Mutating a minibinder against a DUF218 domain-containing protein

The surface that this binder covers has two kinds of chemistry: a helical stretch rich in aromatic and aliphatic side chains, and loops bearing both positive and negative charges. It belongs to a DUF218 domain-containing protein from the Parcubacteria group. The binder, 63 residues long, meets it mainly through its second and third helices.

Target sequence: MSLKELKRFIIVHGEKPYKGCQPHQEFFKRLKKAIELADKKTVDGIMVSGGTTRKNCPAEASFGAKYLQKSVEIPVFVEENSRTTIENIKFTKEMLIGCSLERVIVISSKKRLFRLQYLYGRLWRETRDKIEFVGVPDSYGIYFYFLELLYFVYSIFDVNEYFLPRLAKKLFRNG

Starting binder: MKKLFDFLKKRYEKTEESSVKNQLVQILIVFVFIYAELTGSVEFTDEDREFVEKVNEKVRLRA

Structure prediction before any mutation:
């Protein structure tokens, strides 16, 4: 069944590998939740989003898709080009252009959700009312909330990935 | 601002890169650098700028 015929999706956000190319335990938790929700027949397909965020490692989405395909019978699709959360959203949205979306369930770690809710509202506004967020319990410590707040501020300036890279180039380059 | 930048750089070097504390220091380094450059309050060396570029790439990959 082709991507464009499906109306209800799970989107699983990737996570940077823990050591070397070893998939992060938080990513496995998200994948397991996707299996649970797919077993409840809540969606028609699963999109795994995440490229390579550590040099010489396979895309996170490729690993995630292989993991899911062993346990689910619905189609699994991959978005393998993203390196940031903003790109996860933008590239996934681009892949789903032309779909008549009825339901989107975004799965990530609980402590990352407030920033994701904001970013989806900015980057995918036209579908935001159909997007539900599921946060899996995570092993991040309490200081991670503060880190996510700083990432939230960072992403306000980088939401289009146009402004901050140009500013960074001006400020960070040698000469 | 230079003292704050140097303090954060020292903390970055003393903590494990994967730790949440190191990740906090990484993004604070970027913010301090941007503020100091925009206000003109610090004369950063080329070495400092190269360091911040490397740190910012790490921040982008986790943001």
């Amino acid at each position: 069944m082709s991507l464009k015929e499906l109306k209800r999706f799970i989107i699983v956000h990737g996570e940077k590998p823990y050591k070397g190319c070893q998939p992060h335990q938080e990513f496995f938790k998200r994948l397991k939740k996707a299996i649970e929700l797919a077993d409840k027949k809540t969606v028609d397909g699963i999109m795994v989003s995440g490229g390579t965020t550590r040099k010489n490692c396979p895309a996170e989405a490729s690993f995630g898709a292989k993991y899911l395909q062993k346990s689910v019978e619905i189609p699994v699709f991959v978005e393998e080009n993203s390196r940031t959360t903003i790109e996860n959203i933008k590239f996934t949205k681009e892949m789903l252009i032309g779909c008549s979306l009825e339901r989107v369930i975004v799965i990530s770690s609980k402590k990352r959700l407030f920033r994701l809710q904001y970013l989806y509202g900015r980057l995918w506004r036209e579908t935001r009312d159909k997007i539900e967020f599921v946060g899996v319990p995570d092993s991040y410590g309490i200081y991670f909330y503060f880190l996510e707040l700083l990432y939230f501020v960072y992403s306000i300036f980088d939401v289009n990935e146009y402004f901050l890279p140009r500013l960074a180039k001006k400020l960070f380059r040698n000469g | 601002m230079k003292k704050l930048f140097d303090f954060l750089k020292k903390r970055y070097e003393k903590t494990e890169e994967s730790s949440v504390k190191n990740q906090l220091v990484q993004i604070l380094i970027v913010f301090v650098f941007i503020y100091a450059e925009l206000t003109g309050s610090v004369e950063f060396t080329d070495e400092d700028r190269e360091f911040v570029e490397k740190v910012n790439e790490k921040v982008r990959l986790r943001a």

All structures and outcomes here are computed, not measured, and each effect comes from comparing predicted interfaces. Every mutant is made from the incumbent, the best design so far, and replaces it only if predicted to bind better.

1. R62P alters the end of helix 3, where the arginine rests on target Y151, near the positive charges of target K16 and R54. Set against the starting design, the mutant shows inferior predicted binding and is dropped. The model cannot place it reliably on the target. Proline lacks a backbone NH and restricts the chain, so it may distort the last helical turn.

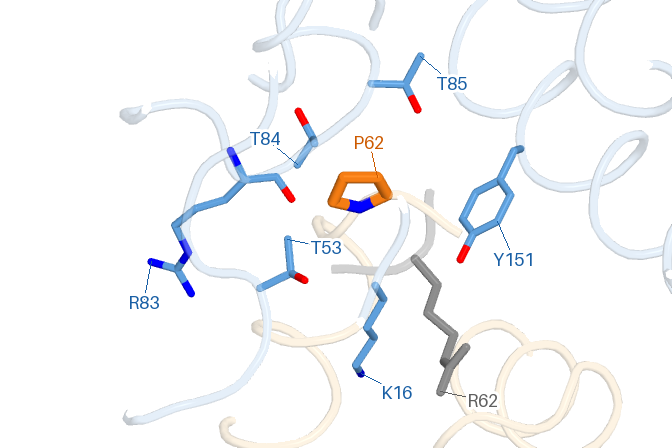
R62P with target K16, T53, R83, T84, T85 and Y151; in close-ups, the old side chain is gray, the new one orange and target residues blue. These views use one predicted model apiece and draw its polar contacts as dashes; the text follows the consensus of the predictions, so the two can differ.

2. A63I enlarges the terminal residue, which touches target Y151 and hydrogen-bonds through its backbone to target T85. The mutation makes predicted binding no different, so alanine stays. Isoleucine keeps those interactions and also reaches target I86 and Y154. Backbone bonds are available to either residue, which may explain the tolerance.

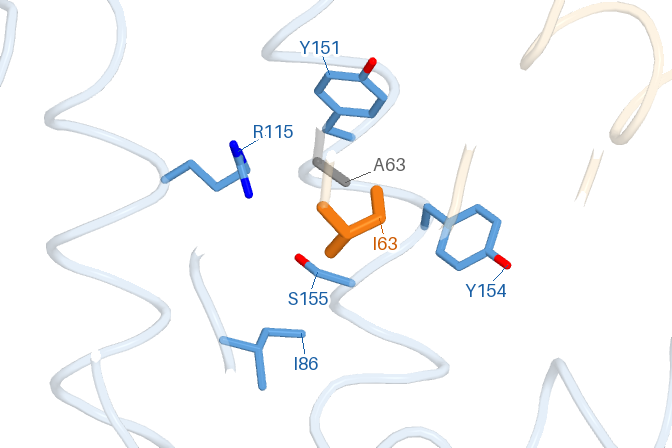
A63I beside target I86, R115, Y151, Y154 and S155.

3. F31R+I34M changes two residues of helix 2: F31 lies against target V153 and Y154, while I34 grazes target L167. Per the model, the pair probably lowers affinity a great deal, and it is discarded. No dependable bound structure emerges. Pressing a charged arginine onto a nonpolar patch is a likely cost, although the methionine may share the blame.

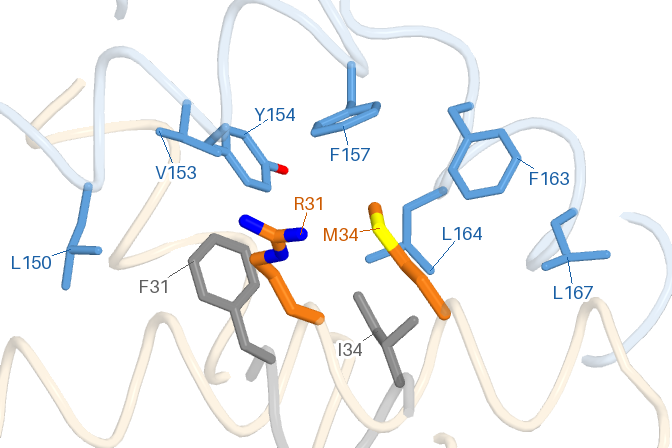
F31R+I34M among target L150, V153, Y154, F157, F163, L164 and L167.

4. S18G removes the side chain of a loop serine that has no consistent contact with the target. It renders the binder far more potent in predicted binding, and this mutant becomes the incumbent. The glycine only brushes target Y18, but binder E16 gains a salt bridge to target K19; elsewhere, binder R60 now lies near target R83. Glycine permits backbone angles that other residues disfavor, so it may let the loop settle into a better position.

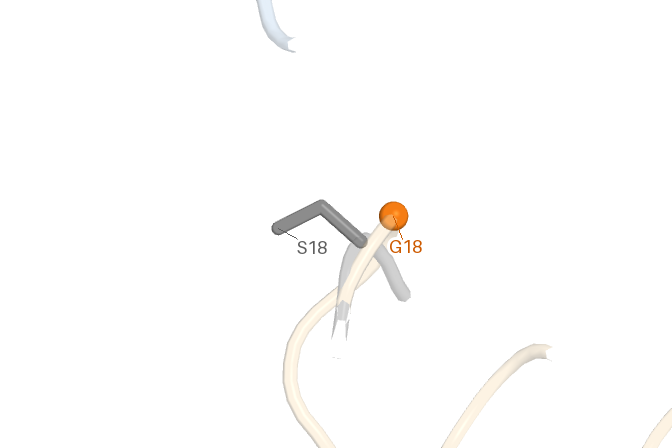
S18G in the binder's loop, with no target residue near enough to draw.

5. E53G+N56L falls in helix 3, where E53 leans on target F172 and N56 hydrogen-bonds to target Y154. The double mutation reduces predicted affinity and is not kept. The leucine meets target L164, L167 and A168, but the hydrogen bond is gone, as is one between binder Q23 and target Y151. The glycine makes only faint contact. Lost polar anchoring, a helix loosened by glycine, or both could be responsible.

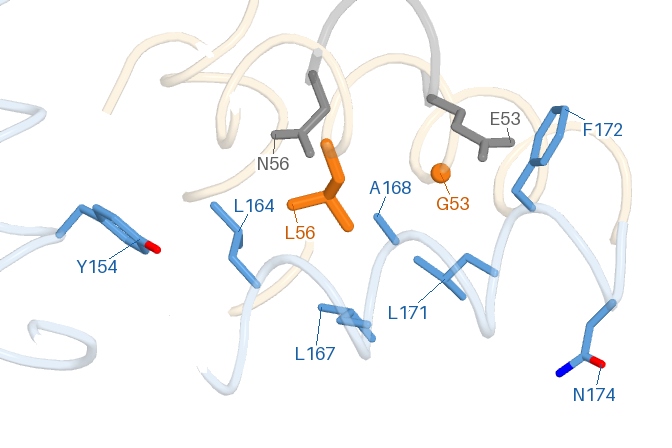
E53G+N56L with target Y154, L164, L167, A168, L171 and F172.

6. L24N replaces a helix 2 leucine nestled against target F146 and L147. The modelled affinity trails that of the incumbent by a wide margin, so leucine stays. The mutant's placement on the target is uncertain. Asparagine is near leucine in size, which points to polarity as the problem: its amide would give up water for neighbors that offer no good hydrogen bonds.

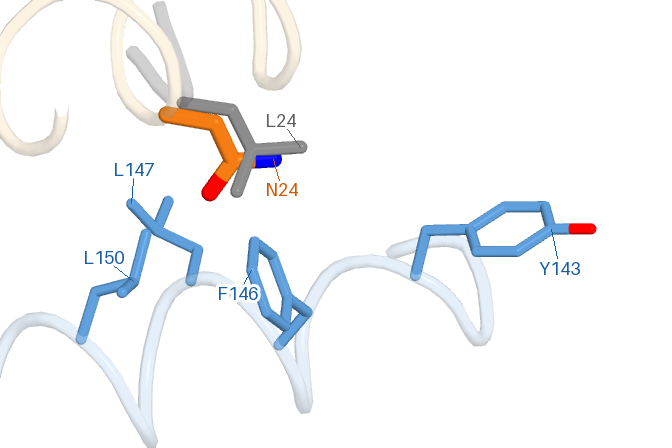
L24N facing target Y143, F146, L147 and L150.

7. R60E reverses the charge of a helix 3 arginine that sits close to target R83, another positive residue. Compared with the incumbent, the mutant has far inferior computed binding and is rejected. No trustworthy pose is found. Relieving repulsion from target R83 might have been expected to help, but the site also includes the acidic target residues D158 and E161, which may favor arginine and repel glutamate.

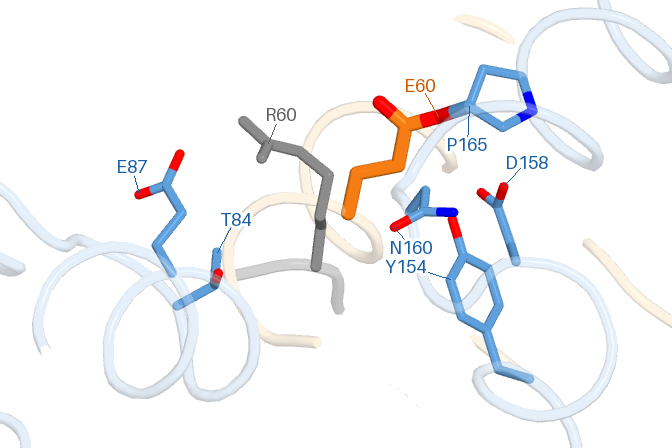
R60E near target T84, E87, Y154, D158, N160 and P165.

8. E37A shortens a helix 2 glutamate that touches target L171. It leaves predicted binding essentially unchanged, and the incumbent stands. Alanine still reaches the same leucine, suggesting that this contact needs neither glutamate's length nor its charge.

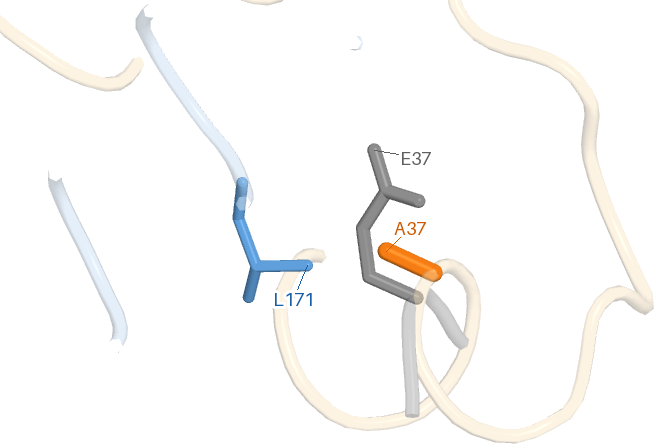
E37A next to target L171.

9. K21G+F31Y alters helix 2, where K21 contacts target Y143 and F31 covers target L150, V153 and Y154. According to the model, the pair probably lowers affinity, so neither mutation is carried forward. Tyrosine preserves the ring's contacts and adds hydrogen bonds to the backbone of target L150 and Y154. The glycine has no lasting contact, and binder V20 loses touch with target F144. Glycine may fray the start of the helix, but this mutant cannot separate the two effects.

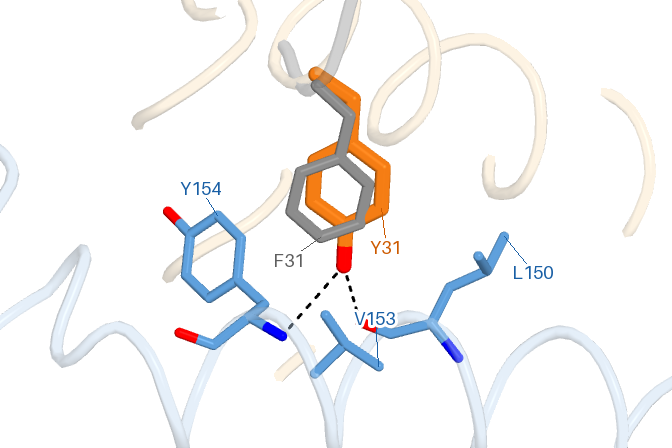
The F31Y mutation with target L150, V153 and Y154.

10. L61E puts an acid in place of a helix 3 leucine that lies along target R83. In the prediction, it renders the binder neither more nor less potent, and leucine is retained. The glutamate forms salt bridges with target K16 and R83, while binder A63 loses its bond to the backbone of target T85. Gains and losses may cancel, particularly since charged groups must shed some water to pair.

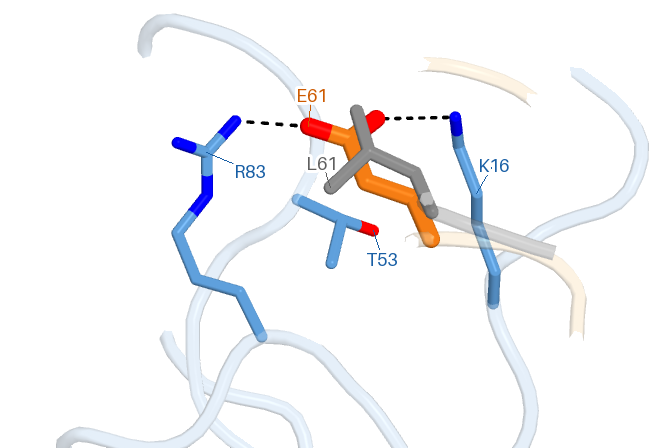
L61E alongside target K16, T53 and R83.

11. R60V swaps the arginine near target R83 for a small, uncharged residue. The mutation reduces computed affinity, so arginine remains. Valine only skims target T84, Y154, E161 and P165. Since both an acid and a short hydrophobe do worse here, arginine's reach and positive charge probably outweigh any repulsion.

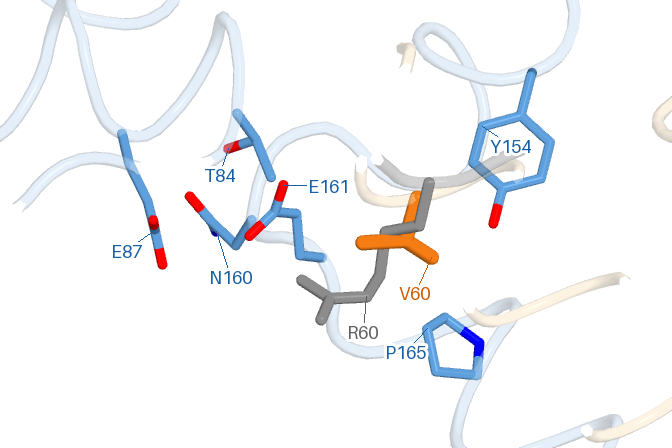
R60V amid target T84, E87, Y154, N160, E161 and P165.

12. L24I+R62E changes both contact helices: L24 sits on target F146 and L147, and R62 touches target K16, with target R54 also near. The predicted affinity exceeds that of the incumbent, and both mutations join S18G. Isoleucine keeps the leucine's partners and adds target L150. The glutamate turns a like-charge encounter with target K16 into a salt bridge, and binder R60 pairs with target E161. Both changes are chemically plausible gains, and neither can be credited alone.

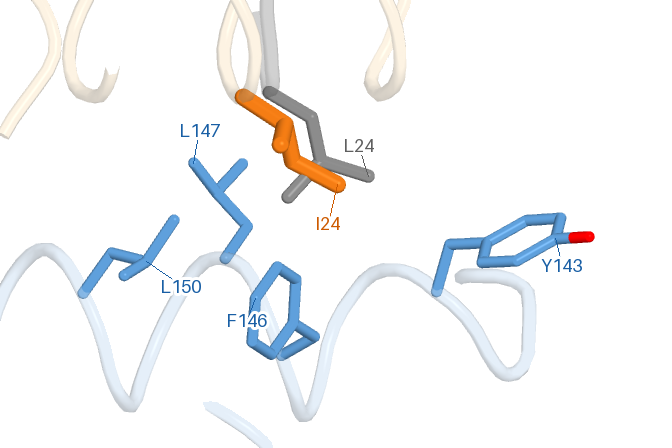
The L24I mutation with target Y143, F146, L147 and L150.

13. I27L moves the branch point of a helix 2 side chain that meets target L150, Y151 and Y154. Its modelled binding is indistinguishable from that of the incumbent, which is kept. Leucine touches the same residues, so this patch appears to accept either shape of hydrophobe.

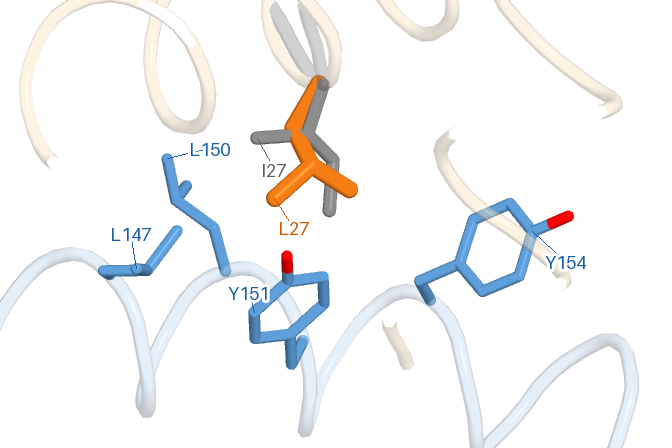
I27L against target L147, L150, Y151 and Y154.

14. E62V replaces the glutamate paired with target K16. It makes predicted binding much weaker, and glutamate stays. Valine rests on target Y151, but the salt bridge disappears, along with that between binder R60 and target E161. This single mutation isolates position 62 and suggests that a complementary charge is worth much more there than a nonpolar contact.

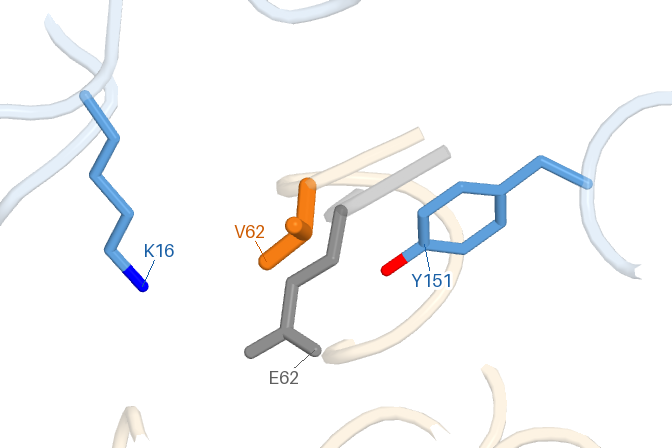
E62V with target K16 and Y151.

15. I27V trims one carbon from the isoleucine touching target L150, Y151 and Y154. Per the model, it probably boosts affinity, and the mutant becomes the incumbent. Valine keeps target L150 and Y151 but lets go of Y154. Binder V59 now reaches target Y151 and binder E57 pairs with target R83, although binder R60 loses its bridge to target E161. Being smaller than isoleucine or leucine, valine may allow helix 3 to seat more comfortably.

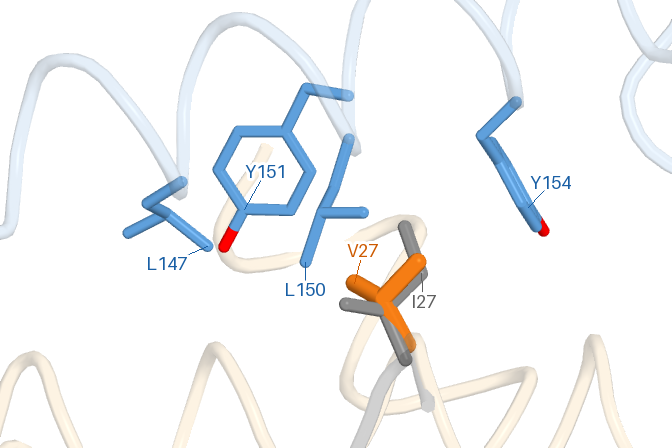
I27V against target L147, L150, Y151 and Y154.

16. F31Y+L38Y introduces two tyrosines into helix 2, where F31 contacts target V153 and Y154 and L38 has no regular partner on the target. The binder is predicted to be about as potent as before, so neither is adopted. Binder Y31 again hydrogen-bonds to the backbone of target L150 and Y154, and also reaches target V159. The whole binder shifts, bringing its F33 onto target Y162 and F163 and taking its R60 off target Y154. In neither pairing tried do the tyrosine's extra bonds come with a net gain.

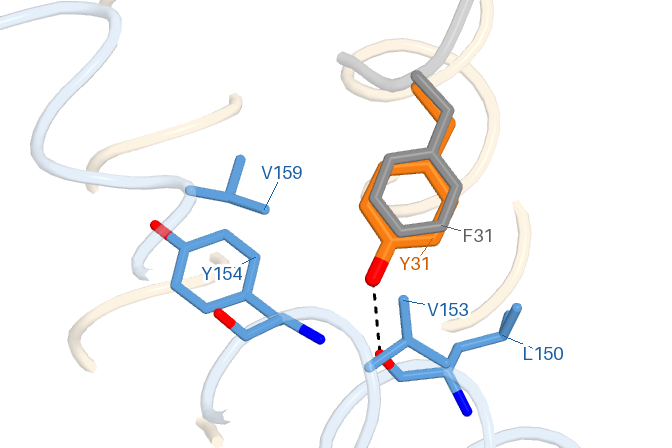
The F31Y mutation with target L150, V153, Y154 and V159.

17. K21L+E57L replaces two charged residues: K21 in helix 2 now makes no persistent target contact, and E57 in helix 3 bridges to target R83. The double mutation is neutral with respect to predicted affinity, and the incumbent holds. Neither leucine engages the target steadily. The lost salt bridge may contribute little, unless the change at position 21 offsets it.

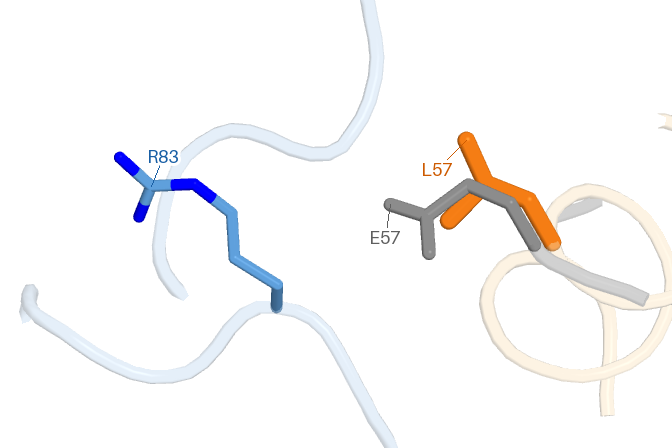
The E57L mutation beside target R83.

The best design overall is mutant 15, which carries S18G+L24I+I27V+R62E. It is predicted to bind far better than the starting design, and its interface is modelled with confidence.

Final binder: MKKLFDFLKKRYEKTEEGSVKNQIVQVLIVFVFIYAELTGSVEFTDEDREFVEKVNEKVRLEA

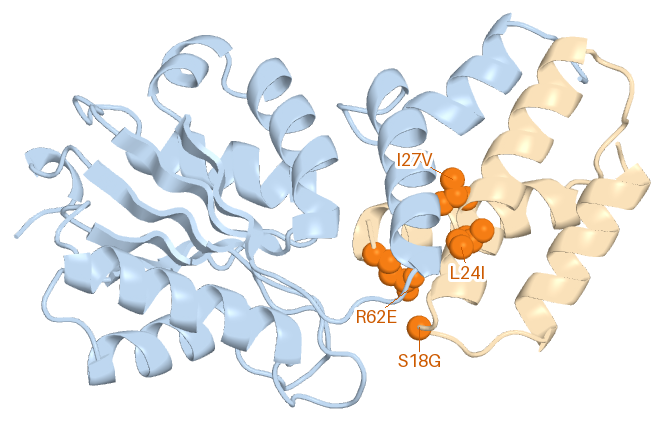
The final complex, with the target pale blue, the binder pale orange and the side chains that differ from the start as orange spheres.

The predictions favor a nonpolar face on binder helix 2, formed by V20, I24, V27, L28, V30 and F31, against the target stretch from Y143 to Y154. Binder position 24 suits a branched hydrophobe, position 27 does best with valine among the residues tried, and position 31 appears to suit an aromatic ring. In the preceding loop, glycine is strongly preferred to serine at position 18, despite making almost no contact.

On helix 3, the predictions favor charges matched to their local surroundings: glutamate at binder position 62 to meet target K16, and arginine at 60, which in the final model lies on target T84 and Y154 and pairs with target D158. The hydrogen bond from binder N56 to target Y154 is probably worth keeping, whereas binder positions 37, 57, 61 and 63 tolerate the changes tried. The predictions argue against a polar residue at binder position 24, glutamate or valine at 60, and proline or valine at 62. Less certainly, because the evidence comes from double mutants, they also disfavor a charge at 31 and glycine within the helices.